# An antibody Fv against a NifU C-terminal domain

A tyrosine stood out from a helix of the target, ringed by the antibody's heavy-chain loops. The target was the NIF system FeS cluster assembly NifU C-terminal domain-containing protein.

Target sequence: MLSPQEVNKSLDDIRPYIEADGGYLEFVEIDYNLDENIRMYYGVREKEEAAVVKVRLHGACSTCVMSAQTLKMGIERHLTTHFPEIVGVIQVE

Starting Fv: VH: QVQLVQSGSEVKKPGASVKVSCKASGYTSTKYIDSWVRQAPGQGLEWMGWIIEALGVTKYGNNLQGRVTVTTDTSTATAYMEVRSLTSDDTAVYYCARLDVSSGSSYRLVWGQGTLVTVSS VL: DVVMTQSPLSLPVTLGQPASISCRSSQSLADSIVDGTLNWFQQRPGQSPRRLIYKNSNRASGVPDRFSGSGSGTTFTLKISRVEAEDVGIYYCMQTFDLTRTFGQGTKVEIK

Here is the predicted structure of the unmutated complex.
Amino acid sequence: MLSPQEVNKSLDDIRPYIEADGGYLEFVEIDYNLDENIRMYYGVREKEEAAVVKVRLHGACSTCVMSAQTLKMGIERHLTTHFPEIVGVIQVE
Amino acid sequence: QVQLVQSGSEVKKPGASVKVSCKASGYTSTKYIDSWVRQAPGQGLEWMGWIIEALGVTKYGNNLQGRVTVTTDTSTATAYMEVRSLTSDDTAVYYCARLDVSSGSSYRLVWGQGTLVTVSS
Amino acid sequence: DVVMTQSPLSLPVTLGQPASISCRSSQSLADSIVDGTLNWFQQRPGQSPRRLIYKNSNRASGVPDRFSGSGSGTTFTLKISRVEAEDVGIYYCMQTFDLTRTFGQGTKVEIK
Repeated sequence: MLSPQEVNKSLDDIRPYIEADGGYLEFVEIDYNLDENIRMYYGVREKEEAAVVKVRLHGACSTCVMSAQTLKMGIERHLTTHFPEIVGVIQVE
Repeated sequence: QVQLVQSGSEVKKPGASVKVSCKASGYTSTKYIDSWVRQAPGQGLEWMGWIIEALGVTKYGNNLQGRVTVTTDTSTATAYMEVRSLTSDDTAVYYCARLDVSSGSSYRLVWGQGTLVTVSS
Repeated sequence: DVVMTQSPLSLPVTLGQPASISCRSSQSLADSIVDGTLNWFQQRPGQSPRRLIYKNSNRASGVPDRFSGSGSGTTFTLKISRVEAEDVGIYYCMQTFDLTRTFGQGTKVEIK
């Protein structure tokens, strides 16, 4: 299982892009307990071990869904490329 | 020594497209954000969009209504900006700018020399 | 969309005297965690823009110490402690709070 330290170290490659404009990327947790809806959304097979990483983006307008979605997609691509067991990233409030 | 050199001026007819290039030289940074800004004659600056090539993400200004595409070609160290469906309101000087985010305290921002695009019938 | 409003739009100045430009945002550019999302730019006649101040108050590399930025929330100020002839041009504030970038209308600075 991945440690928070491993994921945060990988996120440090992304943080300069967000923080250059005064934003902040918060790591929240690695969630290995994916419910059926999440597993279907990411296409995870029934017995396949998978995780999502939960993050919180600060500095984006809370009503500006498109701005947060743009960065979430970039974070997701980065983490799923580096950690095969990570299937996605979820932004939490 | 860091430079951004843009392609030359262009004259276009309404309805056409224009693609402006921005070639980087002297760079050693691997973490940067490229932006495009335009300025109509006698007017202020208008942000058009940015691209973070390393993350594969872009963001565009709301006033551009899907007519703008920014891309990069890392093999030639060149960024591109294309405006489609040109009107006379798109007559402006177009600037590229690169923000170095590798070094926290410096945040060096370098601008290209500008490219005049004139749209006339 | 965040709207940035500069004042004054035209600023005649006297060489050697201080000058001040104000920028106001339509919404706060900070929250409990995020701050430092306001920038100032200078555009001399016929030149590309140049950043003077980033993150509210940090001078960019190579910018003289007569330029200073201050403010947070909705109200921001660029000050020139002693105006020099080379300071003629148009000055813009720019926000980066909501991942877009919005410029003010510009303030034209010229010598009386």

All structures and binding changes came from computational prediction, and none was measured at the bench. Numbering is sequential along each chain, not by an antibody scheme. Antibody residues carry VH or VL, and unprefixed residues are the target's.

The tyrosine, Y17, lay against VH K31, VH I33, VH I52, VH L55 and VH V101. Just past the helix, D21 formed a salt bridge with VL R101, while the light-chain loops covered H58, G59 and A60. Each step applied edits to the current lead, the best design so far.

## The light-chain loops and the Y17 helix

In step 1, the predicted effect of VL A30V/F97W on binding was positive. VL W97 kept the phenylalanine's contact with G59 and added main-chain hydrogen bonds to A60 and C61, while VL position 30 had no steady contact in either form. The larger ring may have settled CDR-L3 against the target loop, though the edits were not separated. Both were carried forward.

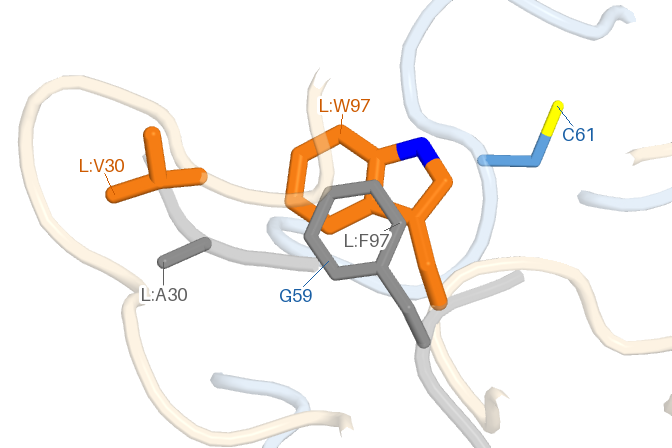
VL F97W and VL A30V with target G59 and C61, old side chains in gray, new in orange and target residues in blue. Only one of the repeated predictions is pictured each time, with dashes for its possible hydrogen bonds; the description keeps to bonds found in a majority of the models.

In step 2, VH Y107E/VL V34I made predicted binding weaker. VL I34 added contact with Y24 and VH E107 still touched A20, but VL K55 lost its hydrogen bond to the E19 backbone. A carboxylate may have been unwelcome near E19 and D21. The current lead stayed.

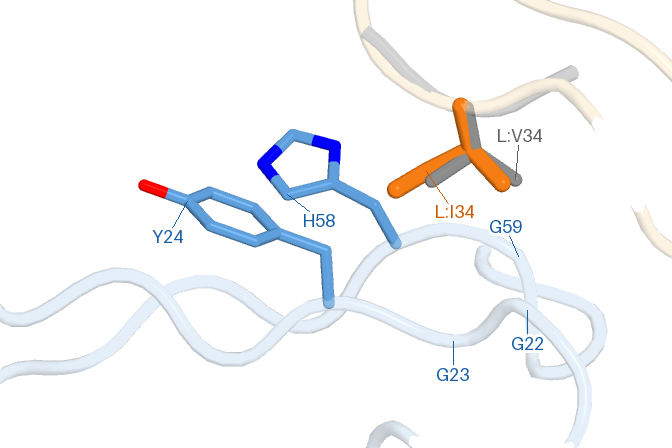
VL V34I beside target Y24, H58 and G59.

Step 3, VH V101L with VL I33D/D98F, was flagged for a large predicted affinity loss and dropped. In the current lead, VH V101 nestled against P16, Y17 and A20, VL I33 against Y24 and H58, and VL D98 hydrogen-bonded to S67. The variant could not be placed reliably, so no single disruption could be blamed.

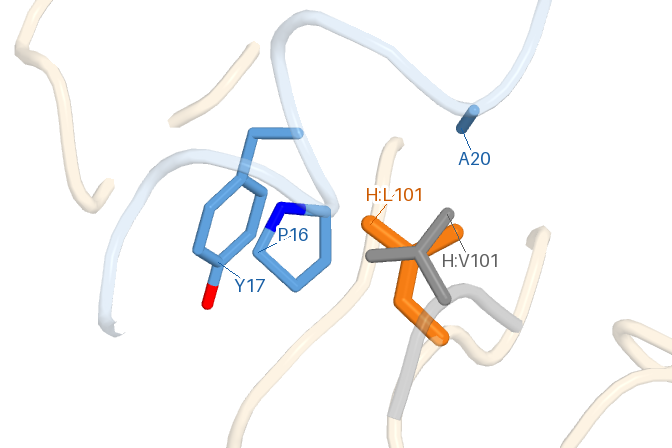
VH V101L with target P16, Y17 and A20.

In step 4, the computed effect of VH L99F/VL D98S was strongly negative. VH L99 had only grazed A20 and D21, whereas VL D98 had engaged C61 and S67. No dependable binding mode emerged to explain the loss, and neither edit was kept.

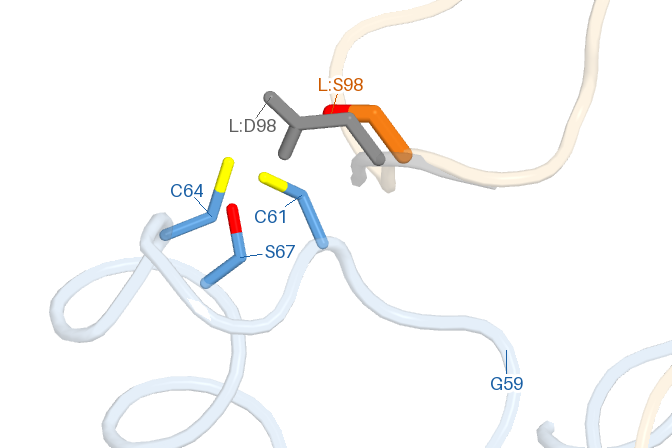
VL D98S near target C61, C64 and S67.

In step 5, VL D31L/K55G made modelled binding much weaker and was discarded. VL D31 had sat at the fringe of H58, G59 and S62, and glycine removed the lysine that bonded to the E19 backbone. Losing a positive charge beside an acidic stretch was a plausible cost, but the new geometry was uncertain.

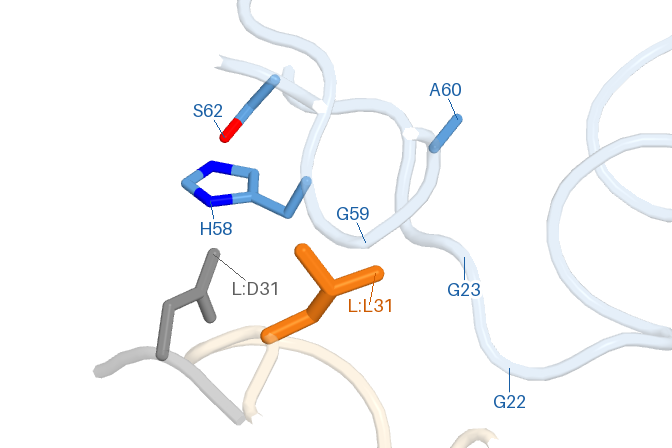
VL D31L near target H58, G59 and S62, with the variant laid onto the earlier design's pose.

## Around H58 and the G59 loop

Step 6, VH L99N/VL W97F, raised a flag for a predicted loss of affinity. VH N99 remained as peripheral as the leucine. VL F97 still met G59 but lacked the main-chain bonds to A60 and C61, reversing the change seen in step 1. Hydrogen bonds to E19 and R77 also went, and the current lead stood.

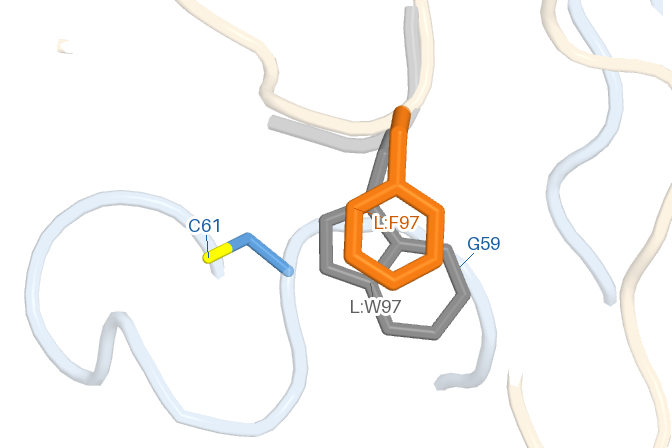
VL W97F against target G59 and C61.

In step 7, VH A54K with VL W97F/D98H had a negative predicted effect and was set aside. VH K54 touched Y17 as the alanine had. The clearer changes lay in CDR-L3, where the bonds to A60 and C61 vanished again and VL H98 gave up C61 and S67 to brush T63 and C64.

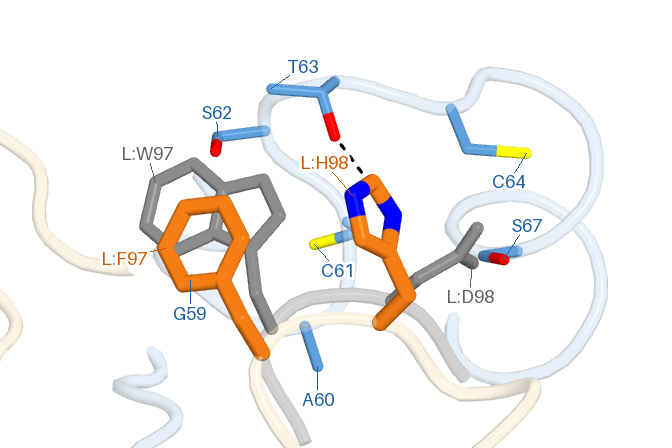
VL W97F/D98H along target G59 to C64 and S67.

In step 8, VL V34Y/L99N weakened computed binding. VL Y34 exchanged H58 and G59 for G22 and Y24. VL N99 kept S67 but lost A60 and L71, nonpolar partners that presumably suited leucine better than an amide. The current lead was unchanged.

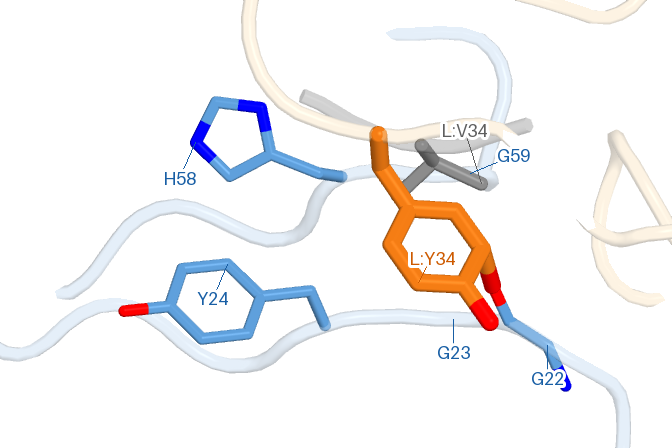
VL V34Y among target G22, Y24, H58 and G59.

Step 9, VH Y32W/VL I33K, was flagged for a predicted affinity gain and became the current lead. VH W32, like the tyrosine, hardly reached Y17. VL K33 kept H58 and released Y24, while nearby VL D31 gained a hydrogen bond to the G59 backbone. Lysine may have suited this acidic target, but the contacts did not reveal which edit helped.

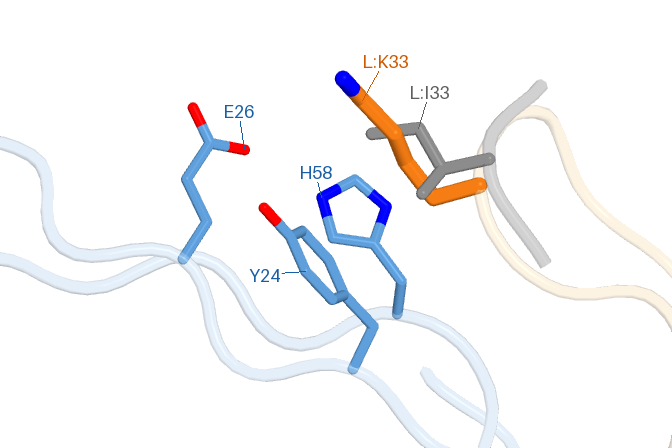
VL I33K with target Y24, E26 and H58.

## CDR-L3 between D21 and S67

In step 10, the modelled effect of VL D98G/R101Y was strongly negative. VL Y101 offered D21 a neutral hydrogen bond in place of a salt bridge, and VL G98 lost the bond to S67. An uncompensated charge and a looser loop could both have contributed. The pair was rejected.

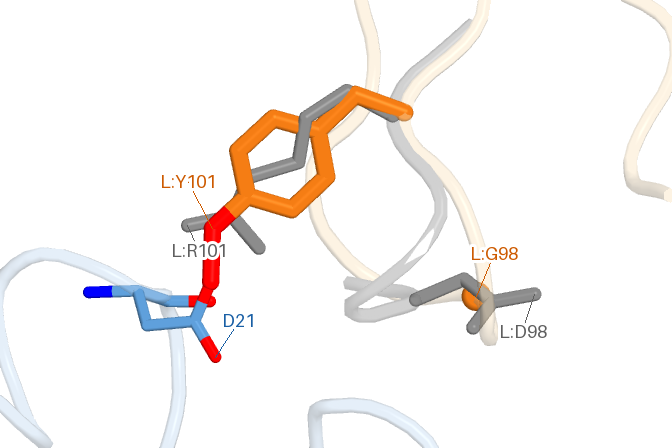
VL D98G/R101Y with target D21, the old binder laid onto the new pose.

In step 11, VL W97R/D98M/L99N made predicted binding far weaker. The original residues had covered G59 to C61, S67, T70 and L71. Replacing them together left no trustworthy model of the complex, and the current lead remained.

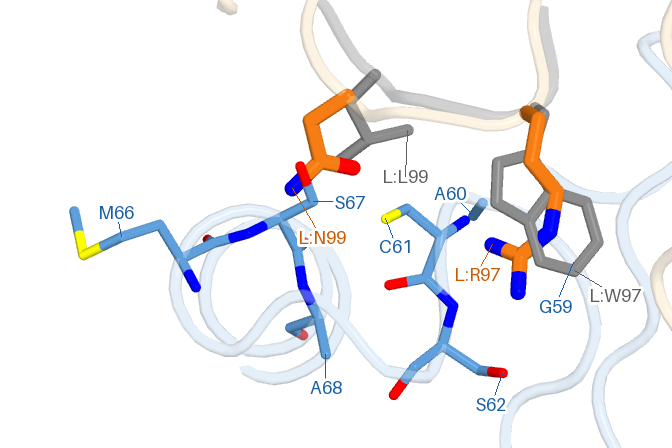
VL W97R/L99N near target G59, A60, C61 and S67, with the variant laid onto the earlier design's pose.

Step 12, VH W32Y with VL K33I/W97F, drew a flag for a large computed affinity loss and was not kept. VL I33 regained Y24. This time VL F97 retained the main-chain bonds to A60 and C61 but lost the packing against G59 and C61, suggesting that those bonds alone were not enough. Undoing step 9 may also have been costly.

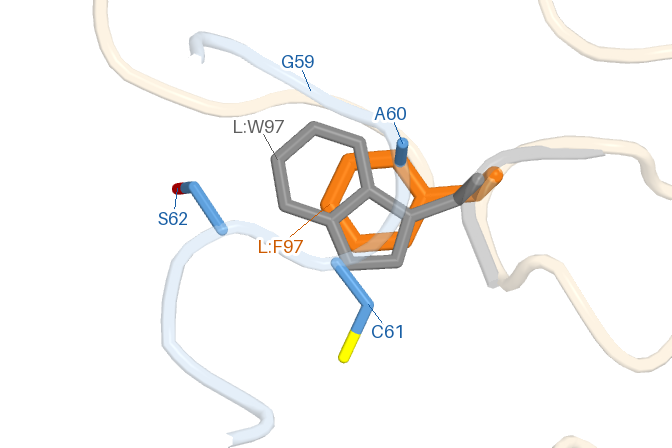
VL W97F beside target G59, A60, C61 and S62.

## The helices and their adjoining loops

In step 13, the predicted effect of VH A54Y/G56H/V57P was sharply negative, and the edits were dropped. VH A54 had touched Y17, the VH G56 backbone had bonded to R77, and VH V57 had skimmed T70 and G74. Added bulk and a rigid proline may have distorted CDR-H2, though the model was too uncertain to show it.

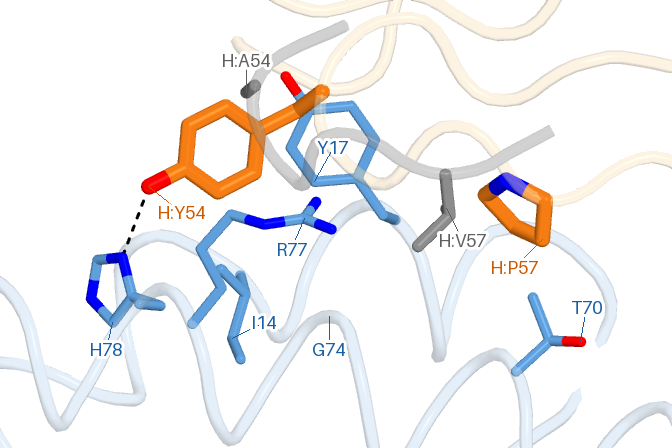
VH A54Y/V57P with target Y17, T70, G74 and R77.

In step 14, VH T58V/L99F made expected binding weaker. VH position 58 stayed marginal to T70. VH F99 now pressed on A20 and D21, but VL R101 lost its packing against D21 and VL V34 left G59. The ring may have crowded an occupied site, which would also fit step 4. The current lead held.

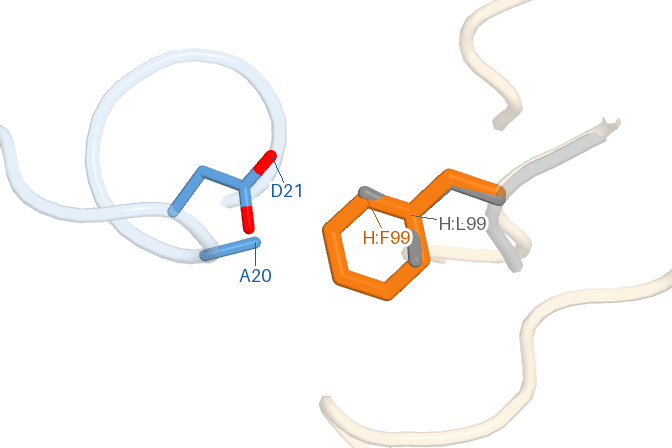
VH L99F next to target A20 and D21.

Step 15, VL W97F/D98H, was flagged for a predicted affinity loss and discarded. VL F97 kept only G59, and VL H98 touched C61 without bonding to S67. This echoed step 7 and showed that the light-chain pair could lower the prediction without VH A54K.

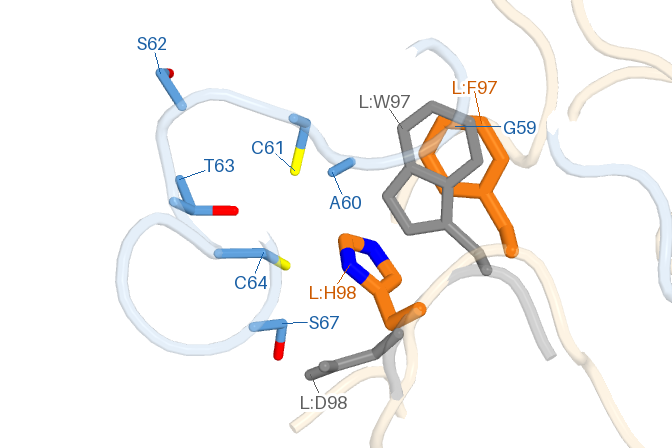
VL W97F/D98H with target G59, A60, C61 and S67.

In step 16, VH T30D/VL W97F had a strongly negative computed effect. VL F97 again kept only G59. VH position 30 scarcely met Y17 in either form, but neighboring VH K31 lost its bond to the D13 backbone, perhaps disturbed by the new acid. Neither edit was retained.

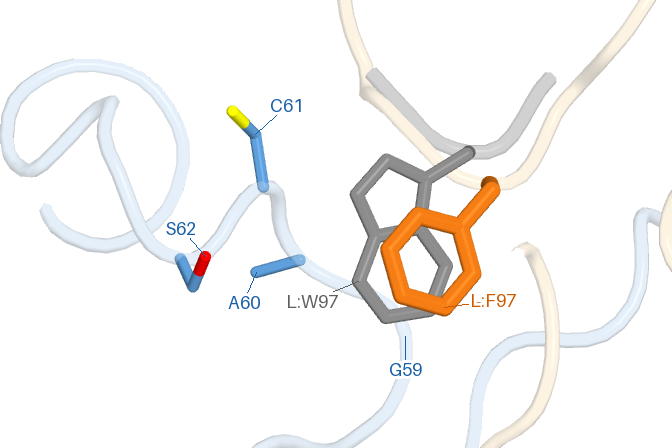
VL W97F facing target G59 to S62.

In step 17, VH Y107S/VL T96D made modelled binding much weaker and was rejected. VH Y107 had covered A20, and VL T96 had touched D21 and bonded to its backbone. Repulsion between the aspartates was a reasonable guess, with no reliable structure to check it.

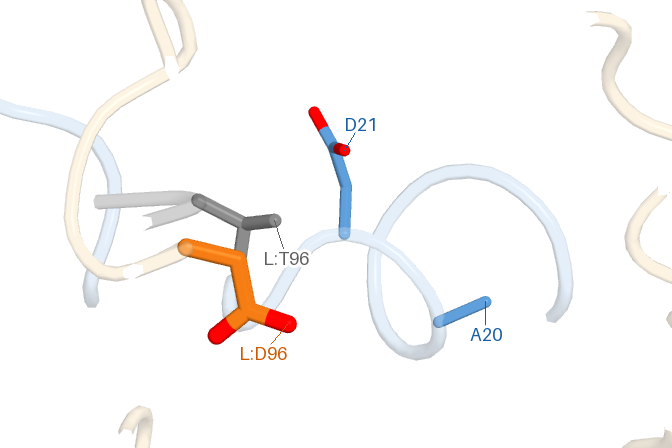
VL T96D beside target A20 and D21.

Step 18, VH V57S/S106Q with VL L38I, was flagged for a predicted affinity gain and became the current lead. Where valine had hovered, VH S57 sat against T70 and hydrogen-bonded to its backbone. VH T58 also bonded to T70 and VH W50 reached L71, although some light-chain contacts with G59 and C61 lapsed. The other edited positions had no steady target contact before or after, so the small polar serine was the likeliest contributor, but it was not tested alone.

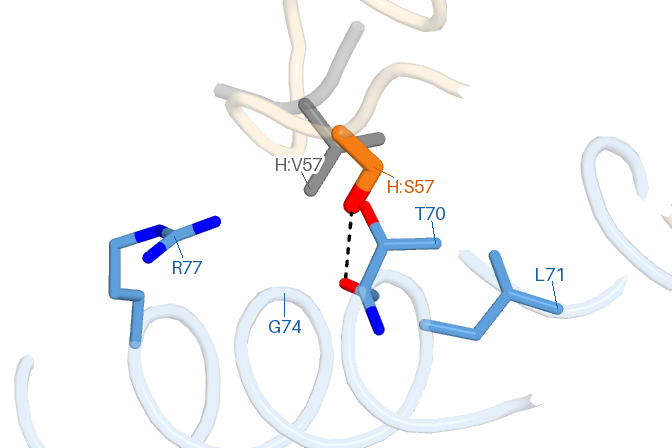
VH V57S with target T70, L71, G74 and R77.

## The whole interface

The best design combined VH Y32W/V57S/S106Q with VL A30V/I33K/L38I/F97W. It was predicted to bind far better than the start, with moderate confidence in the modelled interface.

Final Fv: VH: QVQLVQSGSEVKKPGASVKVSCKASGYTSTKWIDSWVRQAPGQGLEWMGWIIEALGSTKYGNNLQGRVTVTTDTSTATAYMEVRSLTSDDTAVYYCARLDVSSGSQYRLVWGQGTLVTVSS VL: DVVMTQSPLSLPVTLGQPASISCRSSQSLVDSKVDGTINWFQQRPGQSPRRLIYKNSNRASGVPDRFSGSGSGTTFTLKISRVEAEDVGIYYCMQTWDLTRTFGQGTKVEIK

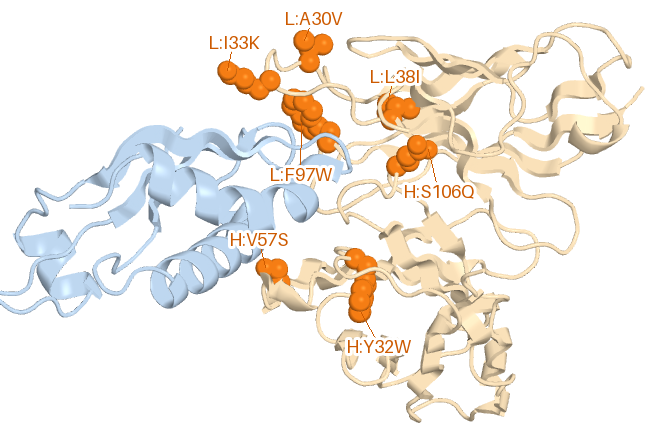
The whole final complex, target in pale blue and binder in pale orange, with side chains that differ from the start as orange spheres.

The predictions favored a largely nonpolar collar around Y17, built from VH I33, VH I52, VH A54 and VH V101. At D21 they favored the positive charge of VL R101 and the neutral hydroxyl of VL T96. Along G59 to L71, they favored tryptophan at VL 97, aspartate at VL 98 and leucine at VL 99, although the aspartate's own contacts were absent from the final model. Lysine at VL 33 near H58 and a small hydrogen-bonding residue at VH 57 near T70 each accompanied a predicted gain.

They disfavored new acids near D13 or E19 to D21, an aromatic ring at VH 99, a return to phenylalanine at VL 97, and bulk combined with proline in CDR-H2. Because every step joined several edits, these preferences remained inferences about the individual positions.